# A minibinder at the surface of a Mop domain-containing protein

The starting design is an 86-residue minibinder that lays its second and third helices across strands and loops of its target, a Mop domain-containing protein. The structures and the effects of every change come from computation, and none has been measured by experiment.

The target sequence, which may be one domain of the protein: MKVSARNVFEGIVGSVHSGTVNAEVGIELPSGDKLVAVITLESVKSLQLTPGKPVLALIKAPWVMLMTDASGIRLSARNCLAGKVTSVNAGAVNAEVVVTLPGGTELTAIVTNDAVAELGLAPGVAASAVIKASNIILGVPA

The starting design: DDDSRSSRERYKEDSEELARELIELLEQVLRIATASDERAARRKRFAARVYKALKNGDFPASQLKILKRILERALEKLKERKKRKQ

Predicted complex (target, then binder):
Amino acid sequence: MKVSARNVFEGIVGSVHSGTVNAEVGIELPSGDKLVAVITLESVKSLQLTPGKPVLALIKAPWVMLMTDASGIRLSARNCLAGKVTSVNAGAVNAEVVVTLPGGTELTAIVTNDAVAELGLAPGVAASAVIKASNIILGVPA
Amino acid sequence: DDDSRSSRERYKEDSEELARELIELLEQVLRIATASDERAARRKRFAARVYKALKNGDFPASQLKILKRILERALEKLKERKKRKQ
């Protein structure tokens, strides 16, 4: 599979919690890092997602938000993943920032150069990757 | 010459062989991953969950190939970490 998404993770389904319209799917990565996706019940059924099943998680780099100060604020985003900046590669307007999670999973975010400056993003800086669960696309082998 | 029953039997045999290979990989991961390193401990717990899932269900060859790739990468990283710590 070839996709333009910068974040492609192979893992397994850890849990499936179905609501009325959507389901919350927990994804466990081999690093021990975890992701939460929210997809339609139709997608859970069509992809036959059950605990233990191998799954791909796809996340576009612009959909990864970075945060450096989480104190005093609780977010509705289901993925607020504390990590450490390991690289910053600035372009003309935007920068590619890699945040490494405790298990070693590398998440790539694309943010503005102004955000890099404002948040003080540099290698070694603590930062959280914030990802809306509905922005994670799940895939299974055909 | 094409026998759909024979093709189905070959596919099932390939899945069983993949499952055996996967179990061997899981055993290697569990053996090499010690609890002395938090990242190694995380990979050991992941391997244990895959092991449990394999024992409780049937997986087609396409899924087993993905799990095998995942565990091969995990084993490679564990070997690299063990080498660096020595």

On binder helix 2, F46 rests against the target's I12, L29 and P30. Around it, binder R49 forms a salt bridge with target E28, binder R42 forms another with target D33, and binder R39 reaches the target loop at P102 and G103.

On helix 3, the binder's Q63, I66 and L67 gather around target P54, joined by F59 from the binder's connecting loop. Binder I70 lies over the target's E10, G11 and P30, while binder R69 and R73 both pair with that same glutamate.

Each variant is made from the best design so far, called the reference, and compared with it. Changes always name binder residues.

## The connecting loop and helix 2

Does G57N strengthen the binder's hold on the target? Yes, it strengthens predicted binding. The loop glycine has no steady contact with the target, and the asparagine only grazes target P51. Elsewhere, binder A53 settles against target G52, while binder R49 and F59 lose their packing against target E28 and P54, respectively. Asparagine is less flexible than glycine and may help set the loop's shape, but the contacts alone do not explain the gain. G57N joins the reference.

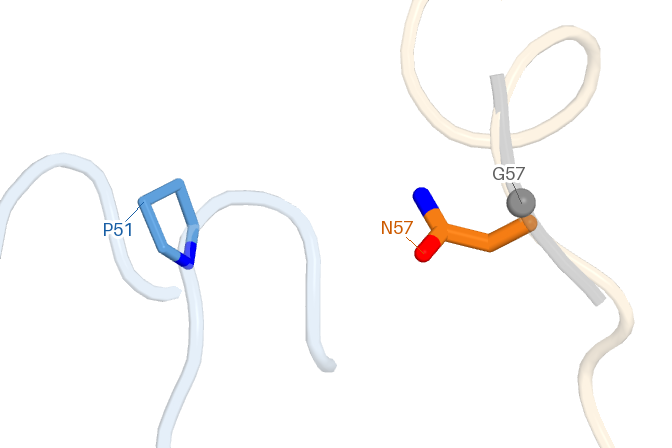
G57N near target P51, with the old residue in gray, the new one in orange and the target in blue. Only one of the repeated predictions is pictured each time, with dashes for its possible hydrogen bonds; the text follows the consensus of the predictions, so the two can differ.

Is A53Y bad news for binding? No, the prediction is about neutral. On helix 2, the alanine touches target G52, and the tyrosine extends that contact to target I12 and P51. Binder R43 and R49 also gain packing against target S31 and E28. Covering more surface brings no clear benefit here, and the reference keeps alanine.

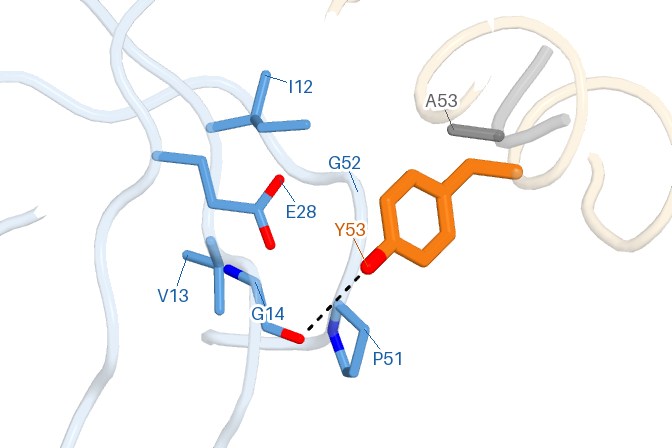
A53Y with target I12, P51 and G52 among the surrounding residues.

Would R49G leave the binder holding the target any differently from the reference? Yes, it is predicted to bind far more weakly. The arginine on helix 2 forms a salt bridge with target E28, and with glycine the binder cannot be placed on the target with confidence. Glycine removes the positive charge and also tends to loosen helices, so either effect could contribute.

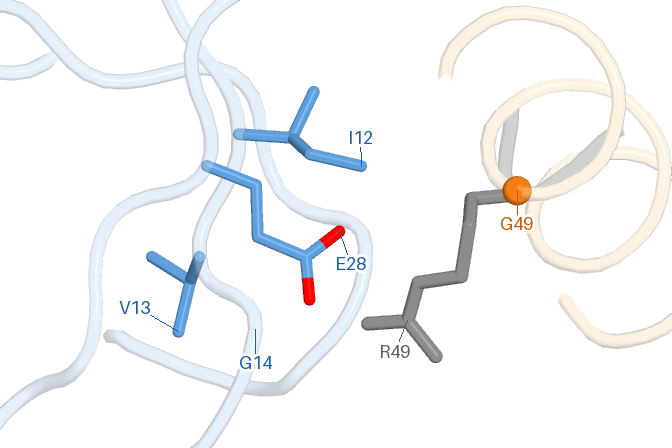
R49G beside target I12, V13, G14 and E28.

Does F59M tighten the binder's grip? No, computed binding stays roughly where it is. The loop phenylalanine lies against target G52 and K53, whereas methionine only brushes G52. The binder also shifts: its R39 takes over the salt bridge to target D33 from its R42, and both arginines lose hydrogen bonds to the target backbone. The new arrangement may make up for what is lost. The change is not kept.

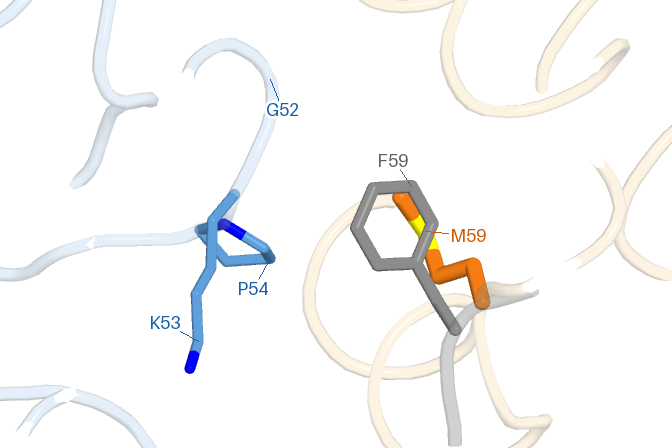
F59M next to target G52, K53 and P54.

Is R43Q bad news for the interaction? Yes, predicted binding suffers. This helix 2 arginine lightly touches target P30, S31 and G103, and glutamine keeps only a faint contact with P30. Binder R42 loses its hydrogen bond to the backbone of target G32, although binder I70 gains contact with target G11. With so little direct contact at stake, the cost may be indirect. The reference stays as it is.

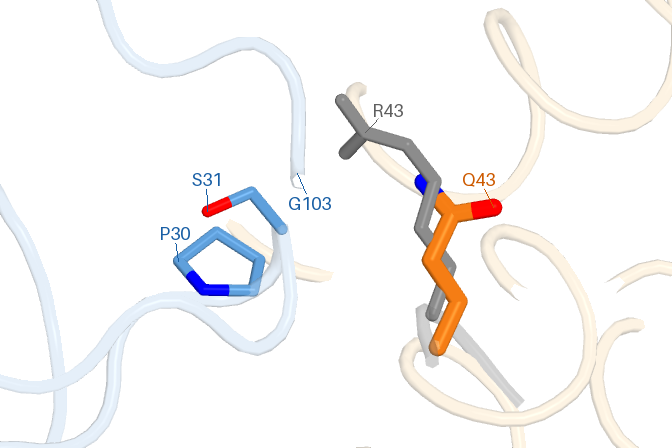
R43Q facing the target's P30, S31 and G103.

## Helix 3 and the area around target P30

Would I66M make the binder bind any differently? Yes, far more strongly, according to the prediction. Isoleucine on helix 3 meets target P54 and P141. Methionine keeps both and also reaches target E10, V55 and L56, while binder I70 gains contact with target G11. The longer, unbranched side chain probably fits along a stretch of the target's strands that isoleucine cannot reach. The reference becomes G57N+I66M.

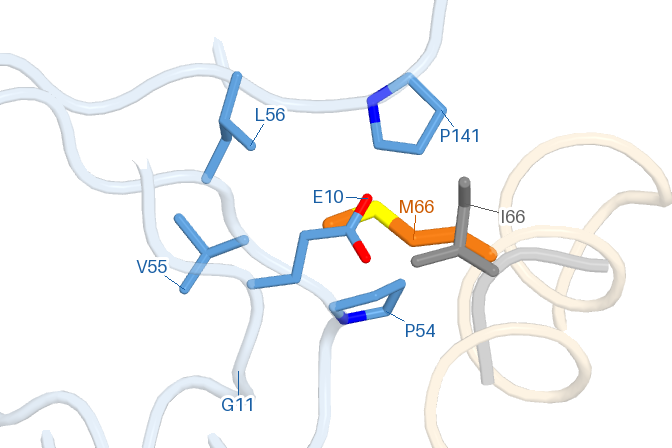
I66M among target E10, P54, V55, L56 and P141.

Does R43Q strengthen the hold now that binder M66 is in place? No, modelled binding again gets weaker. The light contacts with target S31 and G103 disappear as before, leaving only P30, but this time no other contact changes. The hydrogen bond lost from binder R42 in the earlier variant is therefore unlikely to be the whole explanation. Glutamine is again set aside.

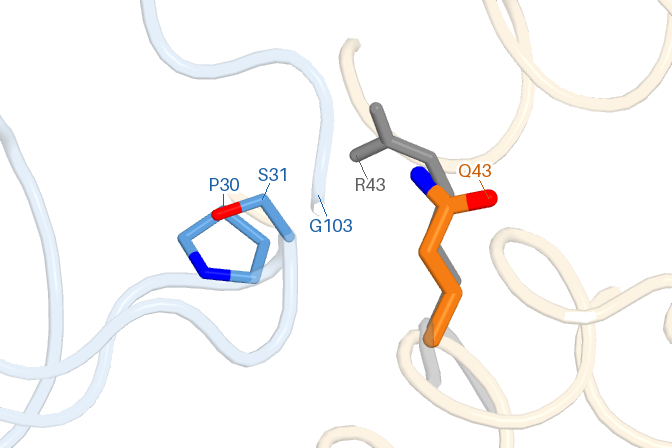
R43Q in the M66-containing binder, near target P30, S31 and G103.

Does I70H spell trouble for binding? Yes, predicted binding suffers badly. The isoleucine on helix 3 covers target E10, G11 and P30, while the histidine variant yields no reliable placement from which to read contacts. A glycine and a proline offer a surface suited to close nonpolar packing, and a flat, polar ring plausibly matches it poorly. Isoleucine stays.

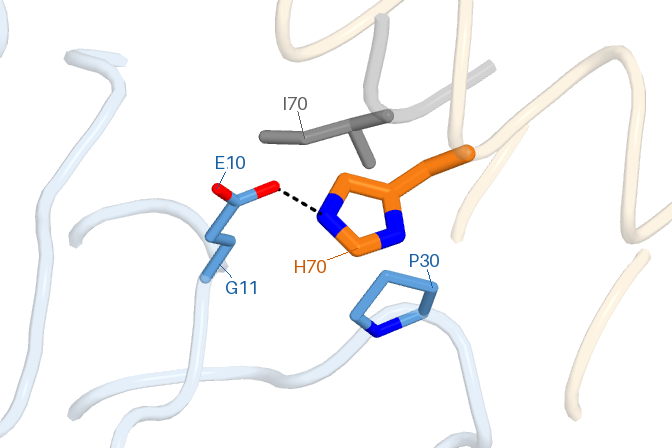
I70H with target E10, G11 and P30.

## The nonpolar center and the neighboring target loops

Would F46S alter how well the binder holds on? Yes, it is expected to hold more weakly. The phenylalanine on helix 2 spans target I12, E28, L29 and P30, and serine replaces that packing with a hydrogen bond to E28. The binder's arginines rearrange too, with R42 moving its packing from target S31 and G32 to E28, and R39 trading its hydrogen bond to target P102 for packing. A small polar group apparently cannot replace the ring's broad nonpolar contact, and the change is dropped.

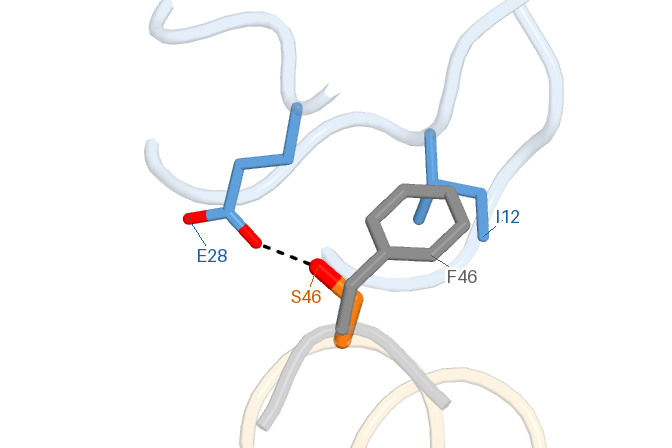
F46S near target I12 and E28, with the old binder laid onto the new pose.

Does L67Y give the binder a firmer hold? No, computed binding gets much weaker. Leucine on helix 3 sits against target P54. Tyrosine keeps that contact, adds target I12 and forms a hydrogen bond to the backbone of target G52, so the contacts do not account for the loss. One possibility is that the bulky ring and its hydroxyl are costly to bury here. The reference retains leucine.

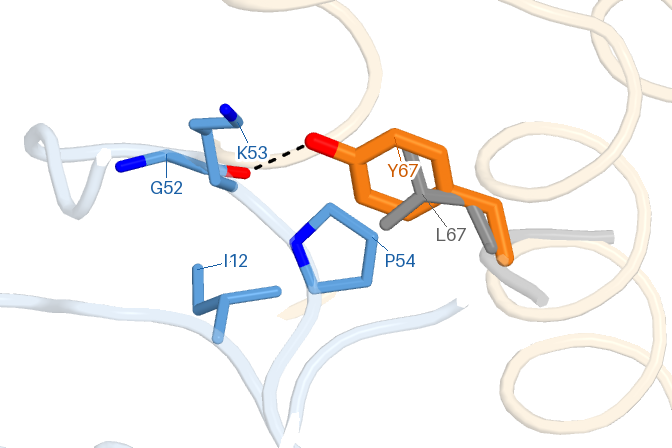
L67Y alongside target I12, G52, K53 and P54.

Is R39D bad news for the binder's grip? Yes, the grip loosens in the prediction. The helix 2 arginine forms a hydrogen bond to the backbone of target P102 and leans on target G103, while the short aspartate scarcely reaches target S31 and G103. Binder R43 picks up a hydrogen bond to the G103 backbone as binder R42 loses its packing there. Shorter reach may be responsible, as may a negative charge in the neighborhood of target D33. Arginine remains.

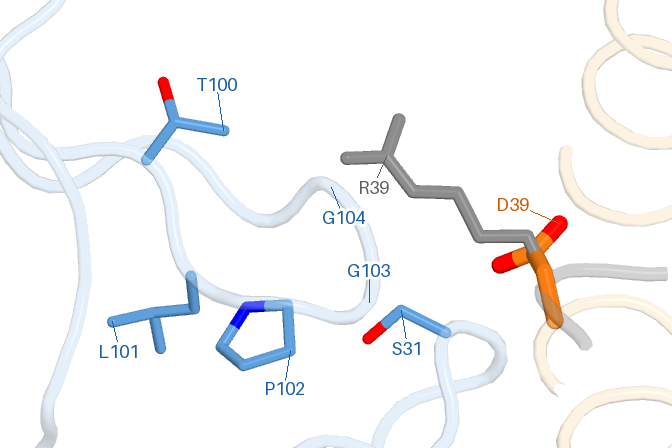
R39D by target S31 and the target stretch from T100 to G104.

Would F46Y bind any differently from the reference? Yes, its predicted binding is far weaker. Tyrosine meets the same target residues as phenylalanine, namely I12, E28, L29 and P30, so the contacts give no explanation. The only chemical difference is a hydroxyl, which may be crowded or buried without a partner. Taken with the serine variant, this suggests a preference for a wholly nonpolar side chain, and phenylalanine is kept.

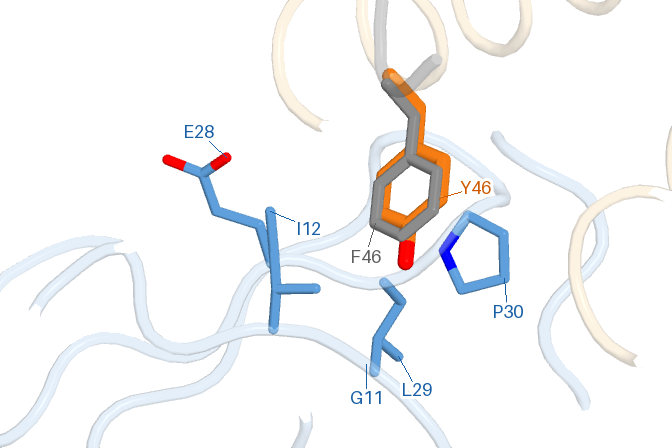
F46Y against target G11, I12, E28, L29 and P30.

## Around target E10 and P30

Does I70F strengthen the interaction? No, modelled binding falls sharply. Like isoleucine, phenylalanine touches target E10 and G11, but it leaves target P30 for P54. Along the same helix, binder M66 loses contact with target E10, and binder S62 loses a hydrogen bond to the backbone of target A142. Since both histidine and phenylalanine fare badly, shape seems a likelier problem than polarity alone. The reference keeps isoleucine.

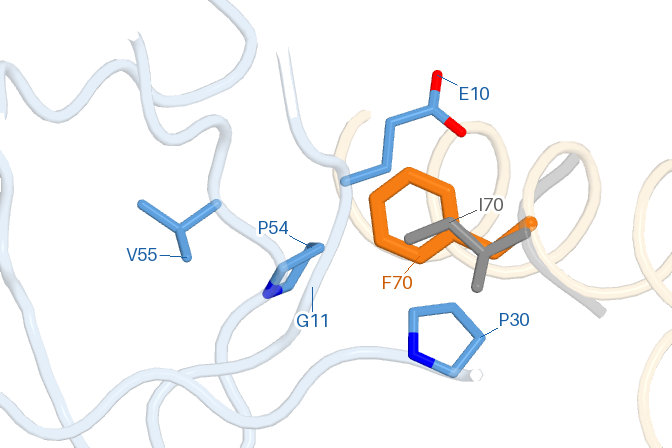
I70F amid target E10, G11, P30, P54 and V55.

Is R69S a setback for binding? No, predicted binding is about the same. The helix 3 arginine forms a salt bridge with target E10, which serine hardly reaches, and binder Q63 also loses contact with target P141. Binder R73 pairs with the same glutamate, which may make this bridge dispensable. With no clear gain, the change is not carried forward.

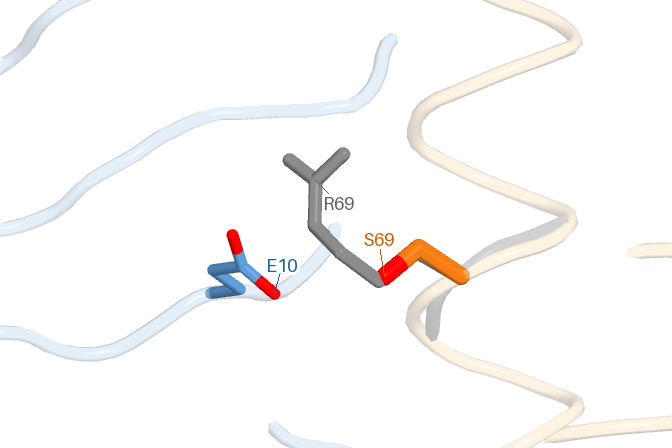
R69S opposite target E10.

Would R43L make any difference to the binder's hold? Yes, the computed hold is stronger. Of the arginine's glancing contacts with target P30, S31 and G103, leucine retains only the one with P30. Elsewhere, binder A74 comes to rest on target P30 and binder F59 on target P54, while binder R39 loses its hydrogen bond to target P102. Glutamine removes the same charge and keeps the same light contact yet does worse, so leucine's nonpolar character or its preference for helices may be what helps the binder settle. The reference becomes R43L+G57N+I66M.

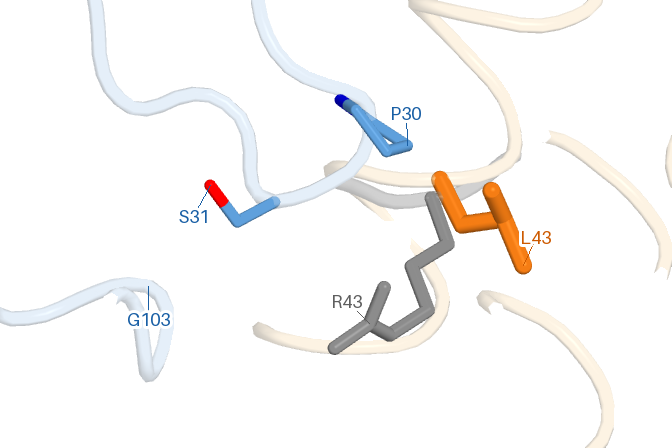
R43L close to target P30, S31 and G103.

Does M66R strengthen how the binder holds the target? No, predicted binding gets weaker. Arginine keeps methionine's contacts with target P54 and P141 and forms a salt bridge with target E10, but it gives up target V55 and L56. Binder A53 and F59 also lose their packing against target G52 and P54. Because E10 already has arginine partners, another probably adds less than the nonpolar packing it displaces. Methionine stays.

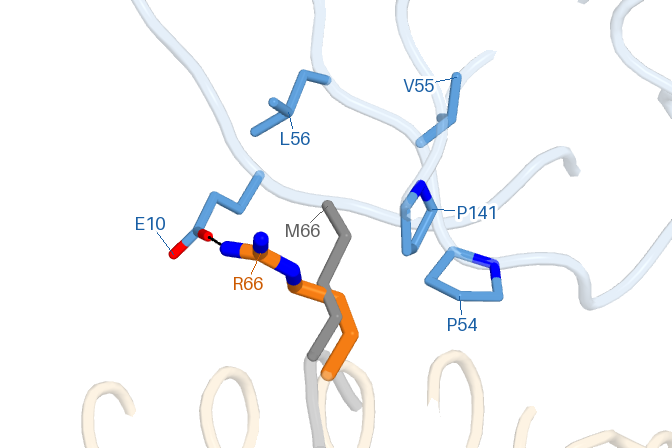
M66R with target E10, P54, V55, L56 and P141.

## The whole interface

The best design is R43L+G57N+I66M. Its interface is modelled with confidence, and its predicted binding is far stronger than that of the starting design.

Its sequence: DDDSRSSRERYKEDSEELARELIELLEQVLRIATASDERAARLKRFAARVYKALKNNDFPASQLKMLKRILERALEKLKERKKRKQ

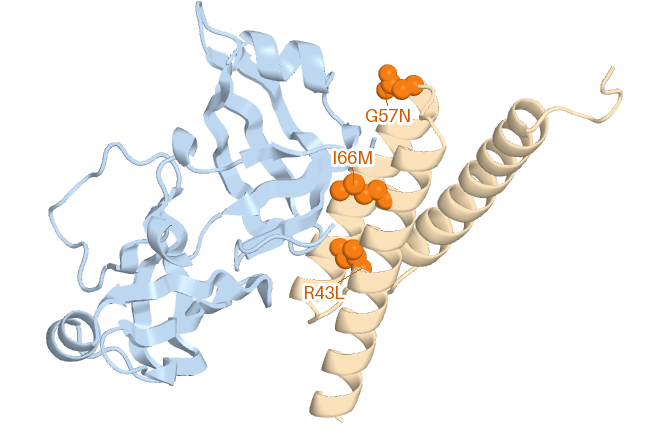
The final complex, with the target in pale blue, the binder in pale orange and the side chains of R43L+G57N+I66M as orange spheres.

The predictions favor a closely fitted nonpolar center. On the binder, that means phenylalanine at 46 against target I12, L29 and P30, leucine at 67 against target P54, and isoleucine at 70 over target G11 and P30. Binder position 66 does best with the long, flexible, nonpolar methionine, which reaches target V55 and L56.

Around this center, the predictions favor arginine at binder position 49 to pair with target E28, and at 39 to reach the target's G103 loop. Binder R42 and R73 pair with target D33 and E10, though no variant tests them directly. Lightly touching binder positions matter too, with leucine preferred at 43 and asparagine at 57, while 53, 59 and 69 each tolerate the one replacement tried.

The changes to avoid in the binder, as far as the predictions go, are rings at 70, tyrosine at 46 or 67, serine at 46, glycine at 49, aspartate at 39, glutamine at 43 and arginine at 66. In the center of this interface, a side chain that fits is favored over one that offers an extra hydrogen bond or salt bridge.